# Designing a minibinder against bacterial dihydrofolate reductase

The target was a bacterial dihydrofolate reductase, the enzyme that reduces dihydrofolate to tetrahydrofolate. The binding site combined a helix bearing L29, K30, F32 and R33, the loop from D18 to Q24, and the stretch from L49 to R58, with G149 at one edge.

Target sequence: MTLSLIVAVSKNGFIGKDGSLPWQISEDLKRFRKITSNSVVIMGKNTFLSIGKPLPNRENIVVSTTLKSADGCKVDRSLEEAINSSKENFPNKDIFLIGGYAIYKNGEIFADTLYLTKVDIEVEGDVRLPDFDWESWKEMEREDFFDEGSGINCALIKYAKSP

Starting design: DVYSYFSPEQIEEAQEVFQKVIPIKDEDQAFRRFLFFVTNLLDDDDIDGDEVKKMARELFDLFKEQYNQ

Backbone model:
Amino acid sequence: MTLSLIVAVSKNGFIGKDGSLPWQISEDLKRFRKITSNSVVIMGKNTFLSIGKPLPNRENIVVSTTLKSADGCKVDRSLEEAINSSKENFPNKDIFLIGGYAIYKNGEIFADTLYLTKVDIEVEGDVRLPDFDWESWKEMEREDFFDEGSGINCALIKYAKSP
Amino acid sequence: DVYSYFSPEQIEEAQEVFQKVIPIKDEDQAFRRFLFFVTNLLDDDDIDGDEVKKMARELFDLFKEQYNQ
């Protein structure tokens, strides 16, 4: 069981615009689905509202102090509560923090793994990737890929946290 | 025949997401959210990303045509 961040970032540091990804990179979306399937996914309220429904084939947890309920999801009041309940209720499943900014920023200290897709395009965005403690992350694996539909080169990098 | 790739339950879920994204004025933004969800609906890793995007576009346009009726 691992606790991971999973996030895609533009060449110029953006992860979102107007509540969604500012690109259409189907090969990255497929990798996201494959990596997170049959796992626990933890997200903030705005990420949940942007997606619109729970992601199928995953245990969906929304962190919010303002939502009372979300169909198909568990609602926890803090990120630490969501992580602890996931470990207790699903001890054999990996856990992924899937956004947004606050979830990534507050979740870095808890995570042992980071899946980062570097998208080789500059975009207009309104949400940046948090300034992670990059000295604590060691690159373990790297897959370069090309998305034919968008014509964009990407790199999916798996980092492990250094002790 | 885009419906051949999806179960009736998957179509219903995609329609619900469509209803949530259709108010977005920027259609490219609406489609990006829809594509994210549809990609996660499919459980066949052998479908390449371009095919998924084509399927999502066809489904989105069909729902949009129905919505405008």
């Amino acid at each position: 069981m691992t606790l991971s961040l999973i996030v895609a970032v533009s060449k110029n540091g953006f992860i979102g615009k107007d509540g969604s990804l500012p690109w259409q990179i189907s090969e990255d979306l497929k990798r996201f689905r494959k990596i997170t399937s049959n796992s626990v996914v933890i997200m903030g309220k705005n990420t949940f509202l942007s997606i619109g429904k729970p992601l199928p084939n995953r245990e969906n947890i929304v962190v919010s102090t303002t939502l009372k309920s979300a169909d198909g999801c568990k609602v926890d009041r803090s990120l630490e509560e969501a992580i602890n309940s996931s470990k207790e209720n699903f001890p054999n499943k990996d856990i992924f923090l899937i956004g947004g900014y606050a979830i990534y920023k507050n979740g870095e200290i808890f995570a042992d793994t980071l899946y980062l897709t570097k998208v080789d395009i500059e975009v207009e965005g309104d949400v940046r990737l948090p300034d992670f403690d990059w000295e604590s992350w060691k690159e373990m694996e790297r897959e370069d890929f090309f998305d034919e539909g968008s014509g964009i080169n990407c790199a999916l990098i798996k980092y492990a946290k250094s002790p | 025949d885009v419906y051949s790739y999806f179960s009736p339950e998957q179509i219903e879920e995609a329609q619900e997401v469509f209803q949530k994204v259709i108010p977005i004025k920027d259609e490219d933004q609406a489609f990006r959210r829809f594509l994210f969800f549809v990609t996660n609906l499919l459980d066949d890793d052998d479908i390449d990303g371009d095919e998924v995007k084509k399927m999502a576009r066809e489904l989105f346009d069909l729902f949009k045509e129905q919505y405008n009726q």

The binder had 69 residues. Its second helix lay against the target's L29, F32 and I51, its first helix passed the target's G52 and K53, and a loop leading into its third helix met the target's K30 and R33. All structures and binding effects described here, however plausible, were computed rather than measured. Each mutant was made from the best design so far and compared with it.

## 1. F36K and D45E

The binder's F36, in the second helix, packed against the target's L29, F32 and I51, and its loop residue D45 formed a salt bridge with the target's R33. With both replaced, predicted affinity fell sharply. No reliable binding pose emerged. Burying a charged lysine among hydrophobic side chains was a likely cause, although the mutant could not separate that from the longer acid at 45.

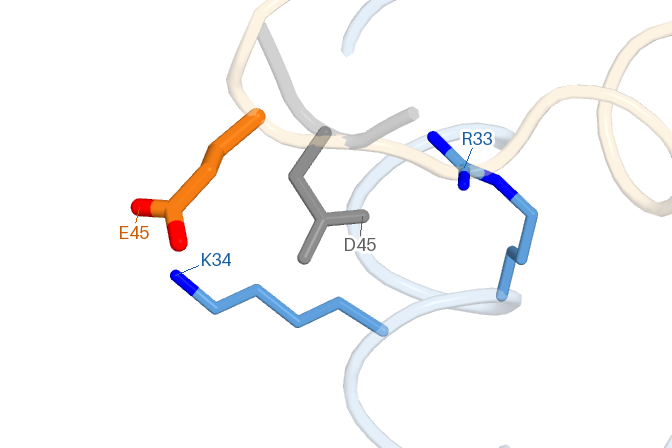
D45E laid onto the earlier design's pose near the target's R33 and K34, with the old side chain gray, the new one orange and target residues blue. In every panel, a dashed line is a polar contact in that particular model; the text goes by what most predictions agree on, which may be fewer bonds.

## 2. F31W

F31, in the binder's second helix, rested against the target's Q24. The predicted effect of tryptophan was strongly negative. The complex could not be modelled with confidence, leaving no new contacts to interpret. The larger ring may not have fitted the space available.

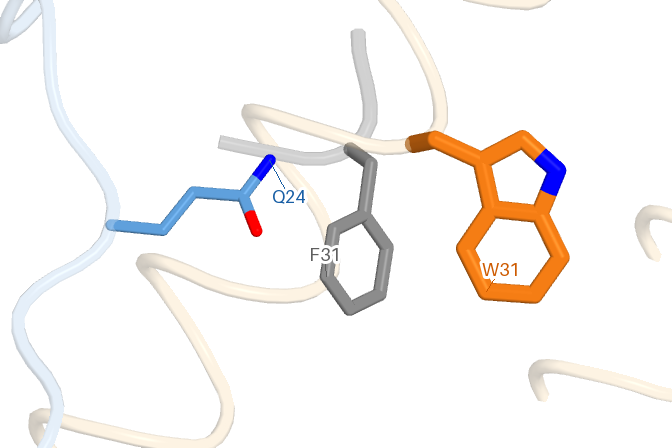
F31W laid onto the earlier design's pose beside the target's Q24.

## 3. D45L

This mutant replaced only the loop aspartate that paired with the target's R33. Predicted affinity decreased. The leucine packed against the target's R33 and K34 and hydrogen-bonded to R33 through its backbone, while the binder's D46 gained a salt bridge with K34. These contacts apparently did not make up for the lost charge pair on this basic patch.

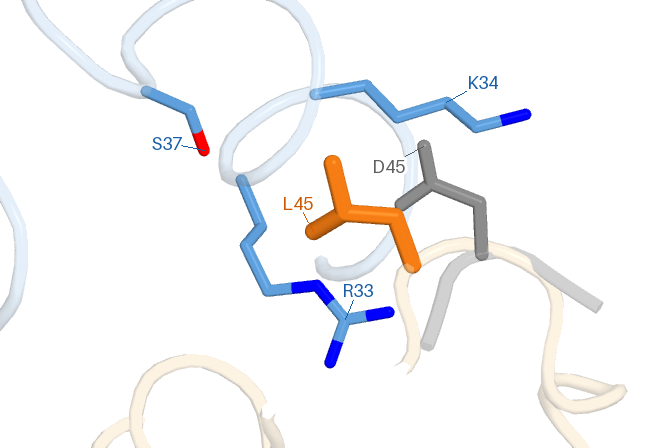
D45L with the target's R33, K34 and S37.

## 4. N40R

N40, at the end of the binder's second helix, packed against the target's F32, L55 and R58 and hydrogen-bonded to R58 through both side chain and backbone. Arginine brought a large predicted loss. There was no dependable pose, plausibly because a long, positive side chain was crowded and repelled beside the target's R58.

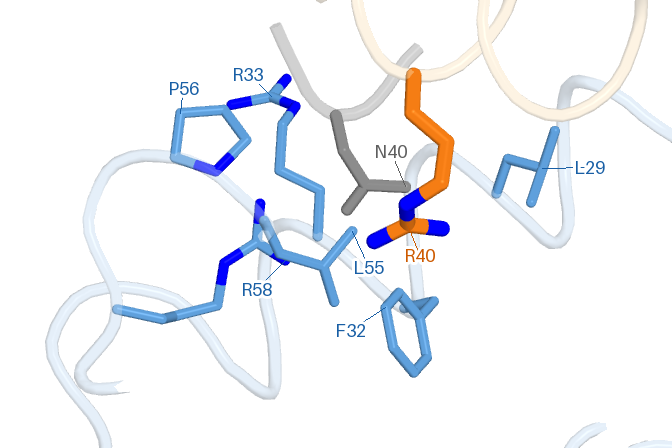
N40R with the target's L29, F32, R33, L55, P56 and R58.

## 5. K20E

From the first helix, the binder's K20 lay against the target's G52 and hydrogen-bonded to its backbone. The modelled interface deteriorated when this charge was reversed. The glutamate made no lasting contact with the target, probably because it could not donate a hydrogen bond to a backbone carbonyl as lysine could.

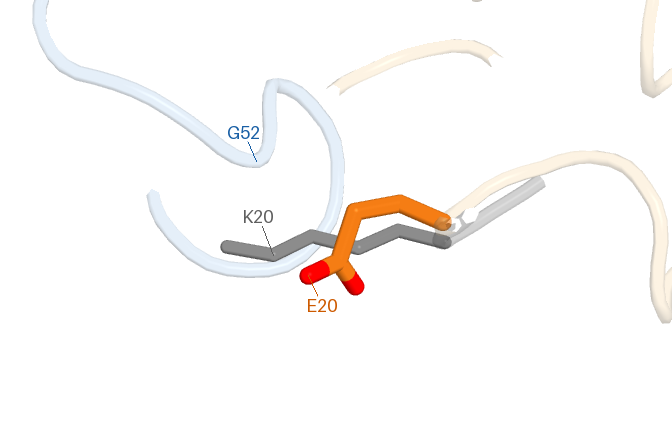
K20E near the target's G52.

## 6. N40S and L41Y

The binder's N40 was hydrogen-bonded to the target's R58, whereas its helix neighbour L41 only grazed the target's P56. Predicted affinity decreased steeply for the pair. The binder had no trustworthy placement. Serine may have been too short to do the asparagine's job, or tyrosine too bulky, and neither was tested alone.

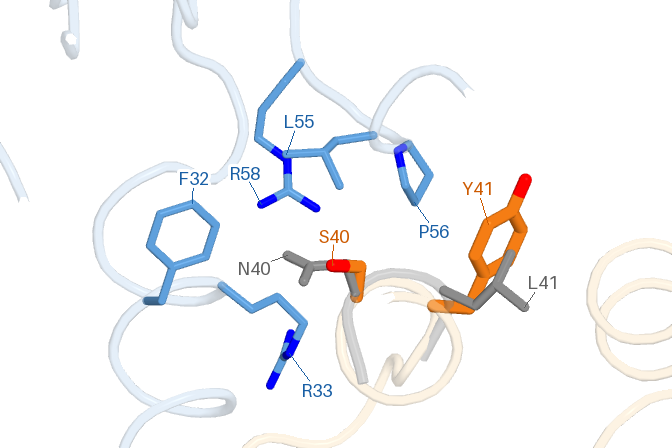
N40S and L41Y with the target's F32, R33, L55, P56 and R58.

## 7. G49L

At the start of the binder's third helix, G49 made backbone hydrogen bonds to the target's S26 and E27. With leucine there, the modelled interface deteriorated badly. The new side chain packed against the target's S26, E27 and K30, but the hydrogen bonds disappeared, as did the packing of the binder's N40 against the target's F32. Glycine's lack of a side chain had probably allowed the two backbones to approach closely.

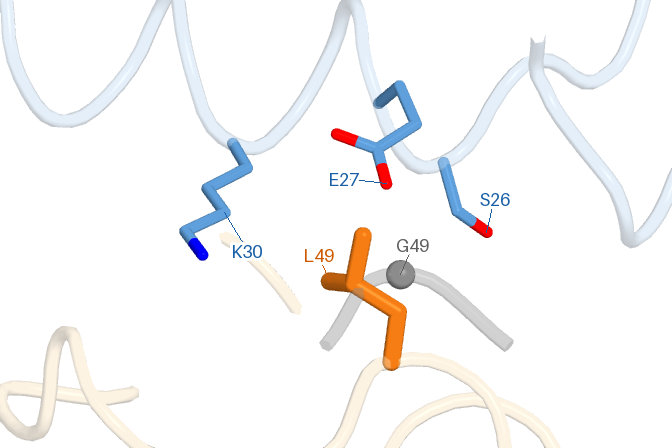
G49L with the target's S26, E27 and K30.

## 8. L42Q and K53L

The binder's loop residue L42 made a backbone hydrogen bond to the target's R33. Its K53, in the third helix, packed against and hydrogen-bonded to the target's Q24. The predicted effect was positive, and this mutant became the best design so far.

Q42 kept the backbone bond, while L53 left the target's Q24 and packed against G149. The binder's D45 gained contacts with the target's K30 and K34, and its D50 no longer sat close to the like-charged target residue D147. A better-seated loop or reduced repulsion could have helped, but neither replacement could be credited alone.

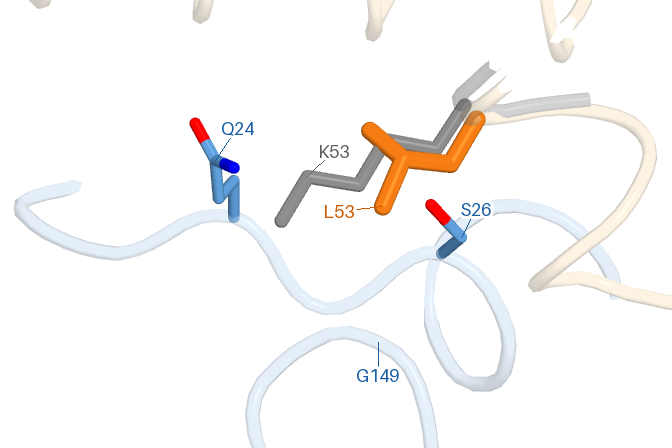
K53L with the target's Q24, S26 and G149.

## 9. T39A

T39, in the binder's second helix, packed against the target's L29 and made a backbone hydrogen bond to the target's R33. Predicted affinity rose with alanine, so T39A was carried forward alongside L42Q and K53L. A39 still touched L29 but lost the hydrogen bond, and the binder's F36 gained packing against the target's L21. The smaller, helix-favoring residue may have let the helix settle more snugly.

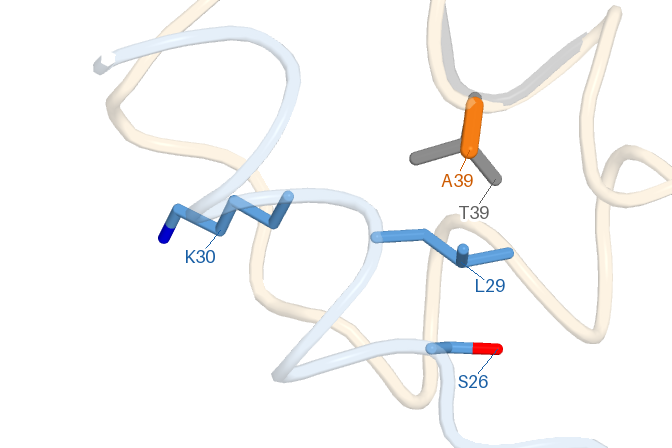
T39A with the target's S26, L29 and K30.

## 10. E12K and N40Q

E12, in the binder's first helix, had no persistent target contact, while N40 still sat against the target's F32, L55 and R58. Predicted affinity was essentially unchanged, and neither replacement was kept. K12 also stayed clear of the target. Q40 retained a hydrogen bond to R58 and reached the target's R33 and P56, but lost its backbone bond, and the binder's F36 left the target's L21. These shifts may have cancelled out.

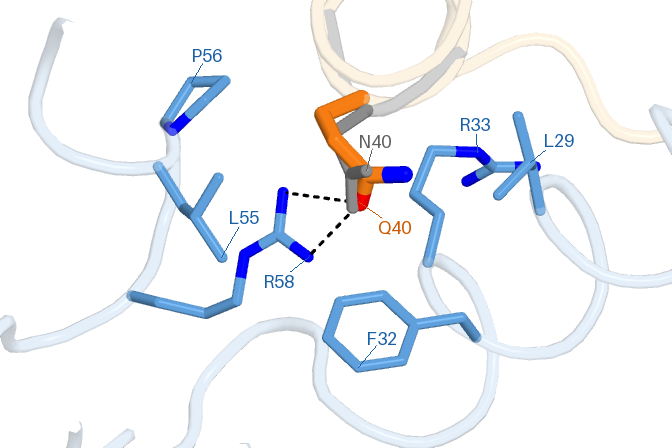
N40Q with the target's L29, F32, R33, L55, P56 and R58.

## 11. F37Y and N40Q

The binder's F37, in the second helix, packed against the target's K53 and P56, a turn away from where N40 met the target's R58. The predicted effect was neutral. Y37 kept the same partners, suggesting that the ring mattered more than the added hydroxyl, and Q40 behaved as before. A new salt bridge between the binder's E13 and the target's K53 brought no evident benefit.

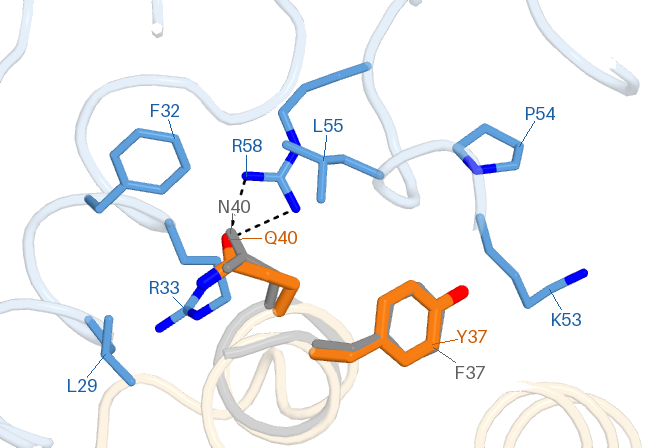
N40Q and F37Y with the target's L29, F32, R33, K53, P54, L55 and R58.

## 12. E12K and E13D

In the binder's first helix, E12 had no regular partner and E13 lay against the target's K53. The modelled interface neither improved nor deteriorated appreciably. D13 kept that packing and added a salt bridge, while K12 remained uninvolved. The binder's F36 and F37 lost contact with the target's L21 and P56, respectively, which may have offset the new charge pair.

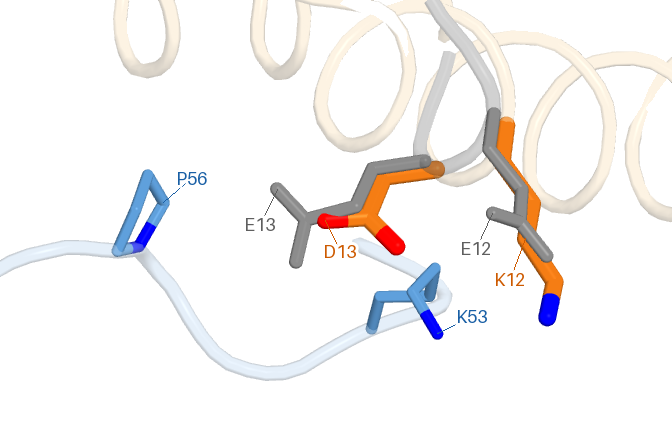
E13D and E12K with the target's K53 and P56.

## 13. N40Q

Here the binder's asparagine against the target's F32, L55 and R58 was replaced on its own. Predicted affinity held steady. Glutamine again traded the backbone bond for wider packing, and the binder's F36 again lost the target's L21. Set beside the arginine and serine mutants, this suggested that a neutral amide suited the position, with some freedom in length.

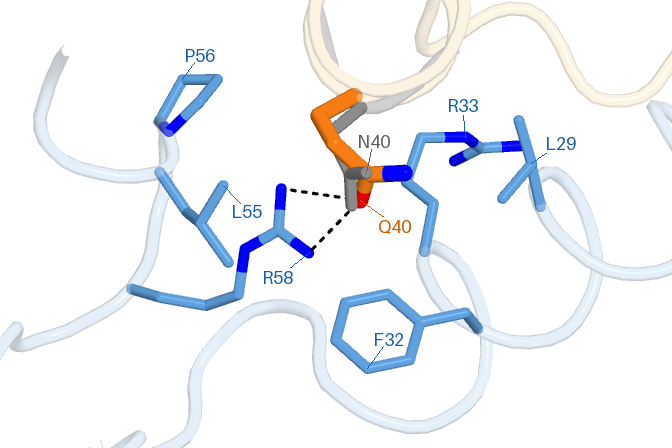
N40Q with the target's L29, F32, R33, L55, P56 and R58.

## 14. D50K

D50, in the binder's third helix, now only brushed the target's E27 and G149. Reversing its charge gave no clear predicted gain or loss. The lysine formed a salt bridge with the target's E148, but such a pair at the rim, probably exposed to water, may have been worth little.

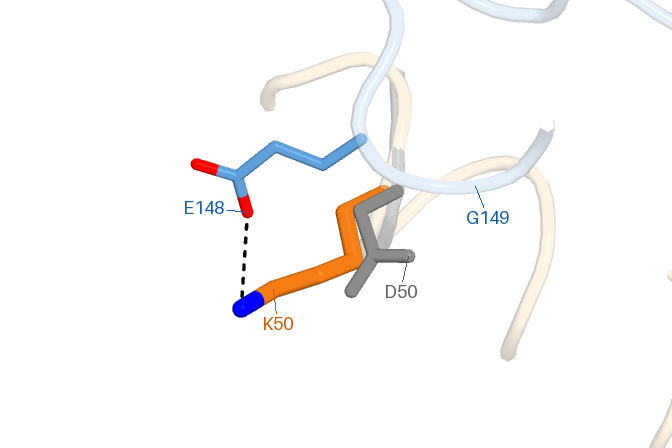
D50K with the target's E148 and G149.

## 15. N40Q and D50K

This mutant combined replacements at the binder's N40, bonded to the target's R58, and D50, lightly touching the target's E27 and G149. Predicted affinity stayed about level, and the best design so far remained in place. Q40 hydrogen-bonded to R58 and K50 paired with the target's E148, while the binder's F36 and F37 each lost some packing. The two replacements showed no sign of reinforcing each other.

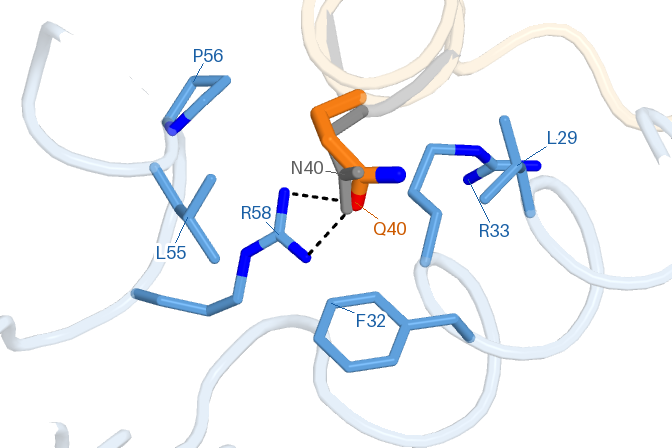
N40Q with the target's L29, F32, R33, L55, P56 and R58.

## 16. E13Y and V17K

The binder's E13 and V17, a turn apart in the first helix, both packed against the target's K53. The result was a large predicted loss. Y13 kept that packing and hydrogen-bonded to the backbone of the target's P54, while K17 bonded to the backbone of the target's S50 and I51. However, the binder's K20 and D45 lost their hydrogen bonds to the target's G52 and K30. Exchanging an acid and a compact hydrophobic residue for an aromatic and a base probably suited the neighbouring lysine poorly, though each replacement's share was unknown.

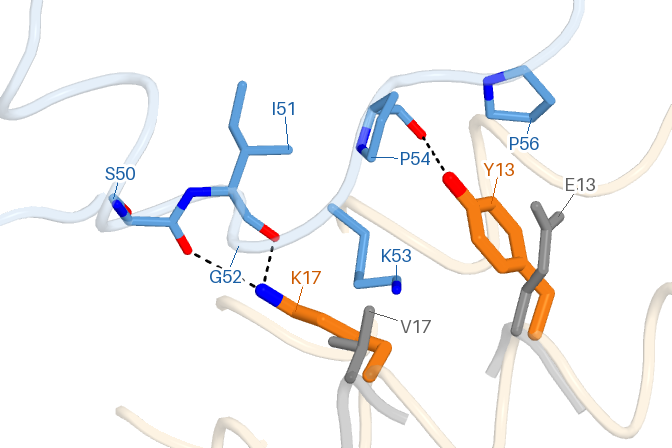
V17K and E13Y with the target's S50, I51, G52, K53, P54 and P56.

## 17. V17G

This mutant removed the binder's valine side chain that lay against the target's K53. Predicted affinity fell. G17 made only marginal contact, the binder's E13 also left that lysine, and its K20 and D45 again lost their hydrogen bonds to the target's G52 and K30. Valine probably helped position the first helix, which glycine may also have destabilized.

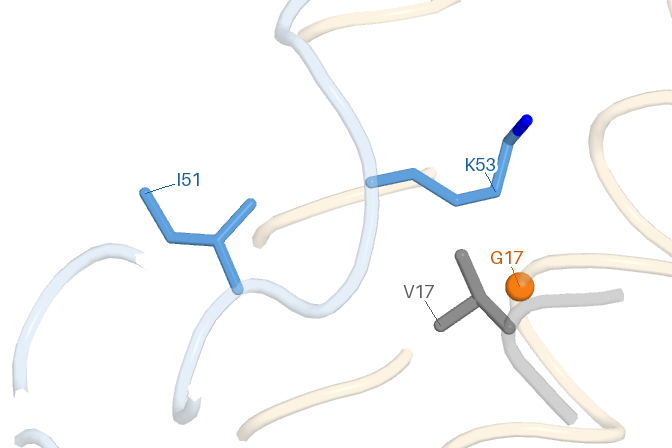
V17G with the target's I51 and K53.

## What the predictions favored

The best design overall was the mutant from step 9, carrying T39A, L42Q and K53L. Its interface was modelled with confidence, and its predicted affinity was higher than that of the starting design.

Final design: DVYSYFSPEQIEEAQEVFQKVIPIKDEDQAFRRFLFFVANLQDDDDIDGDEVLKMARELFDLFKEQYNQ

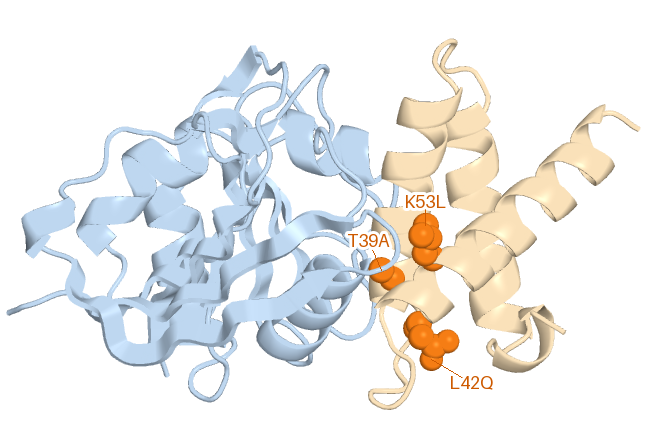
The whole final complex, with the target pale blue, the binder pale orange and the side chains that differ from the start as orange spheres.

The predictions favored a snug second helix on the binder, with F36 against the target's hydrophobic L21, L29, F32 and I51, phenylalanine rather than tryptophan at 31, and a small alanine at 39. Binder position 40 suited a neutral amide, asparagine or glutamine, able to hydrogen-bond to the target's R58. An aromatic ring at 37 covered the target's K53 and P56.

Around this core, the models favored valine at binder position 17 against the target's K53, lysine at 20 for the backbone of G52, aspartate at 45 for R33, and glycine at 49 beside S26 and E27. Q42 and L53 were supported only as a pair. Extra salt bridges at the rim offered no clear predicted gain. The changes to avoid were added bulk at binder positions 31 and 49, positive charge at 40 and probably 36, and loss of the valine at 17, the lysine at 20 or the acid at 45.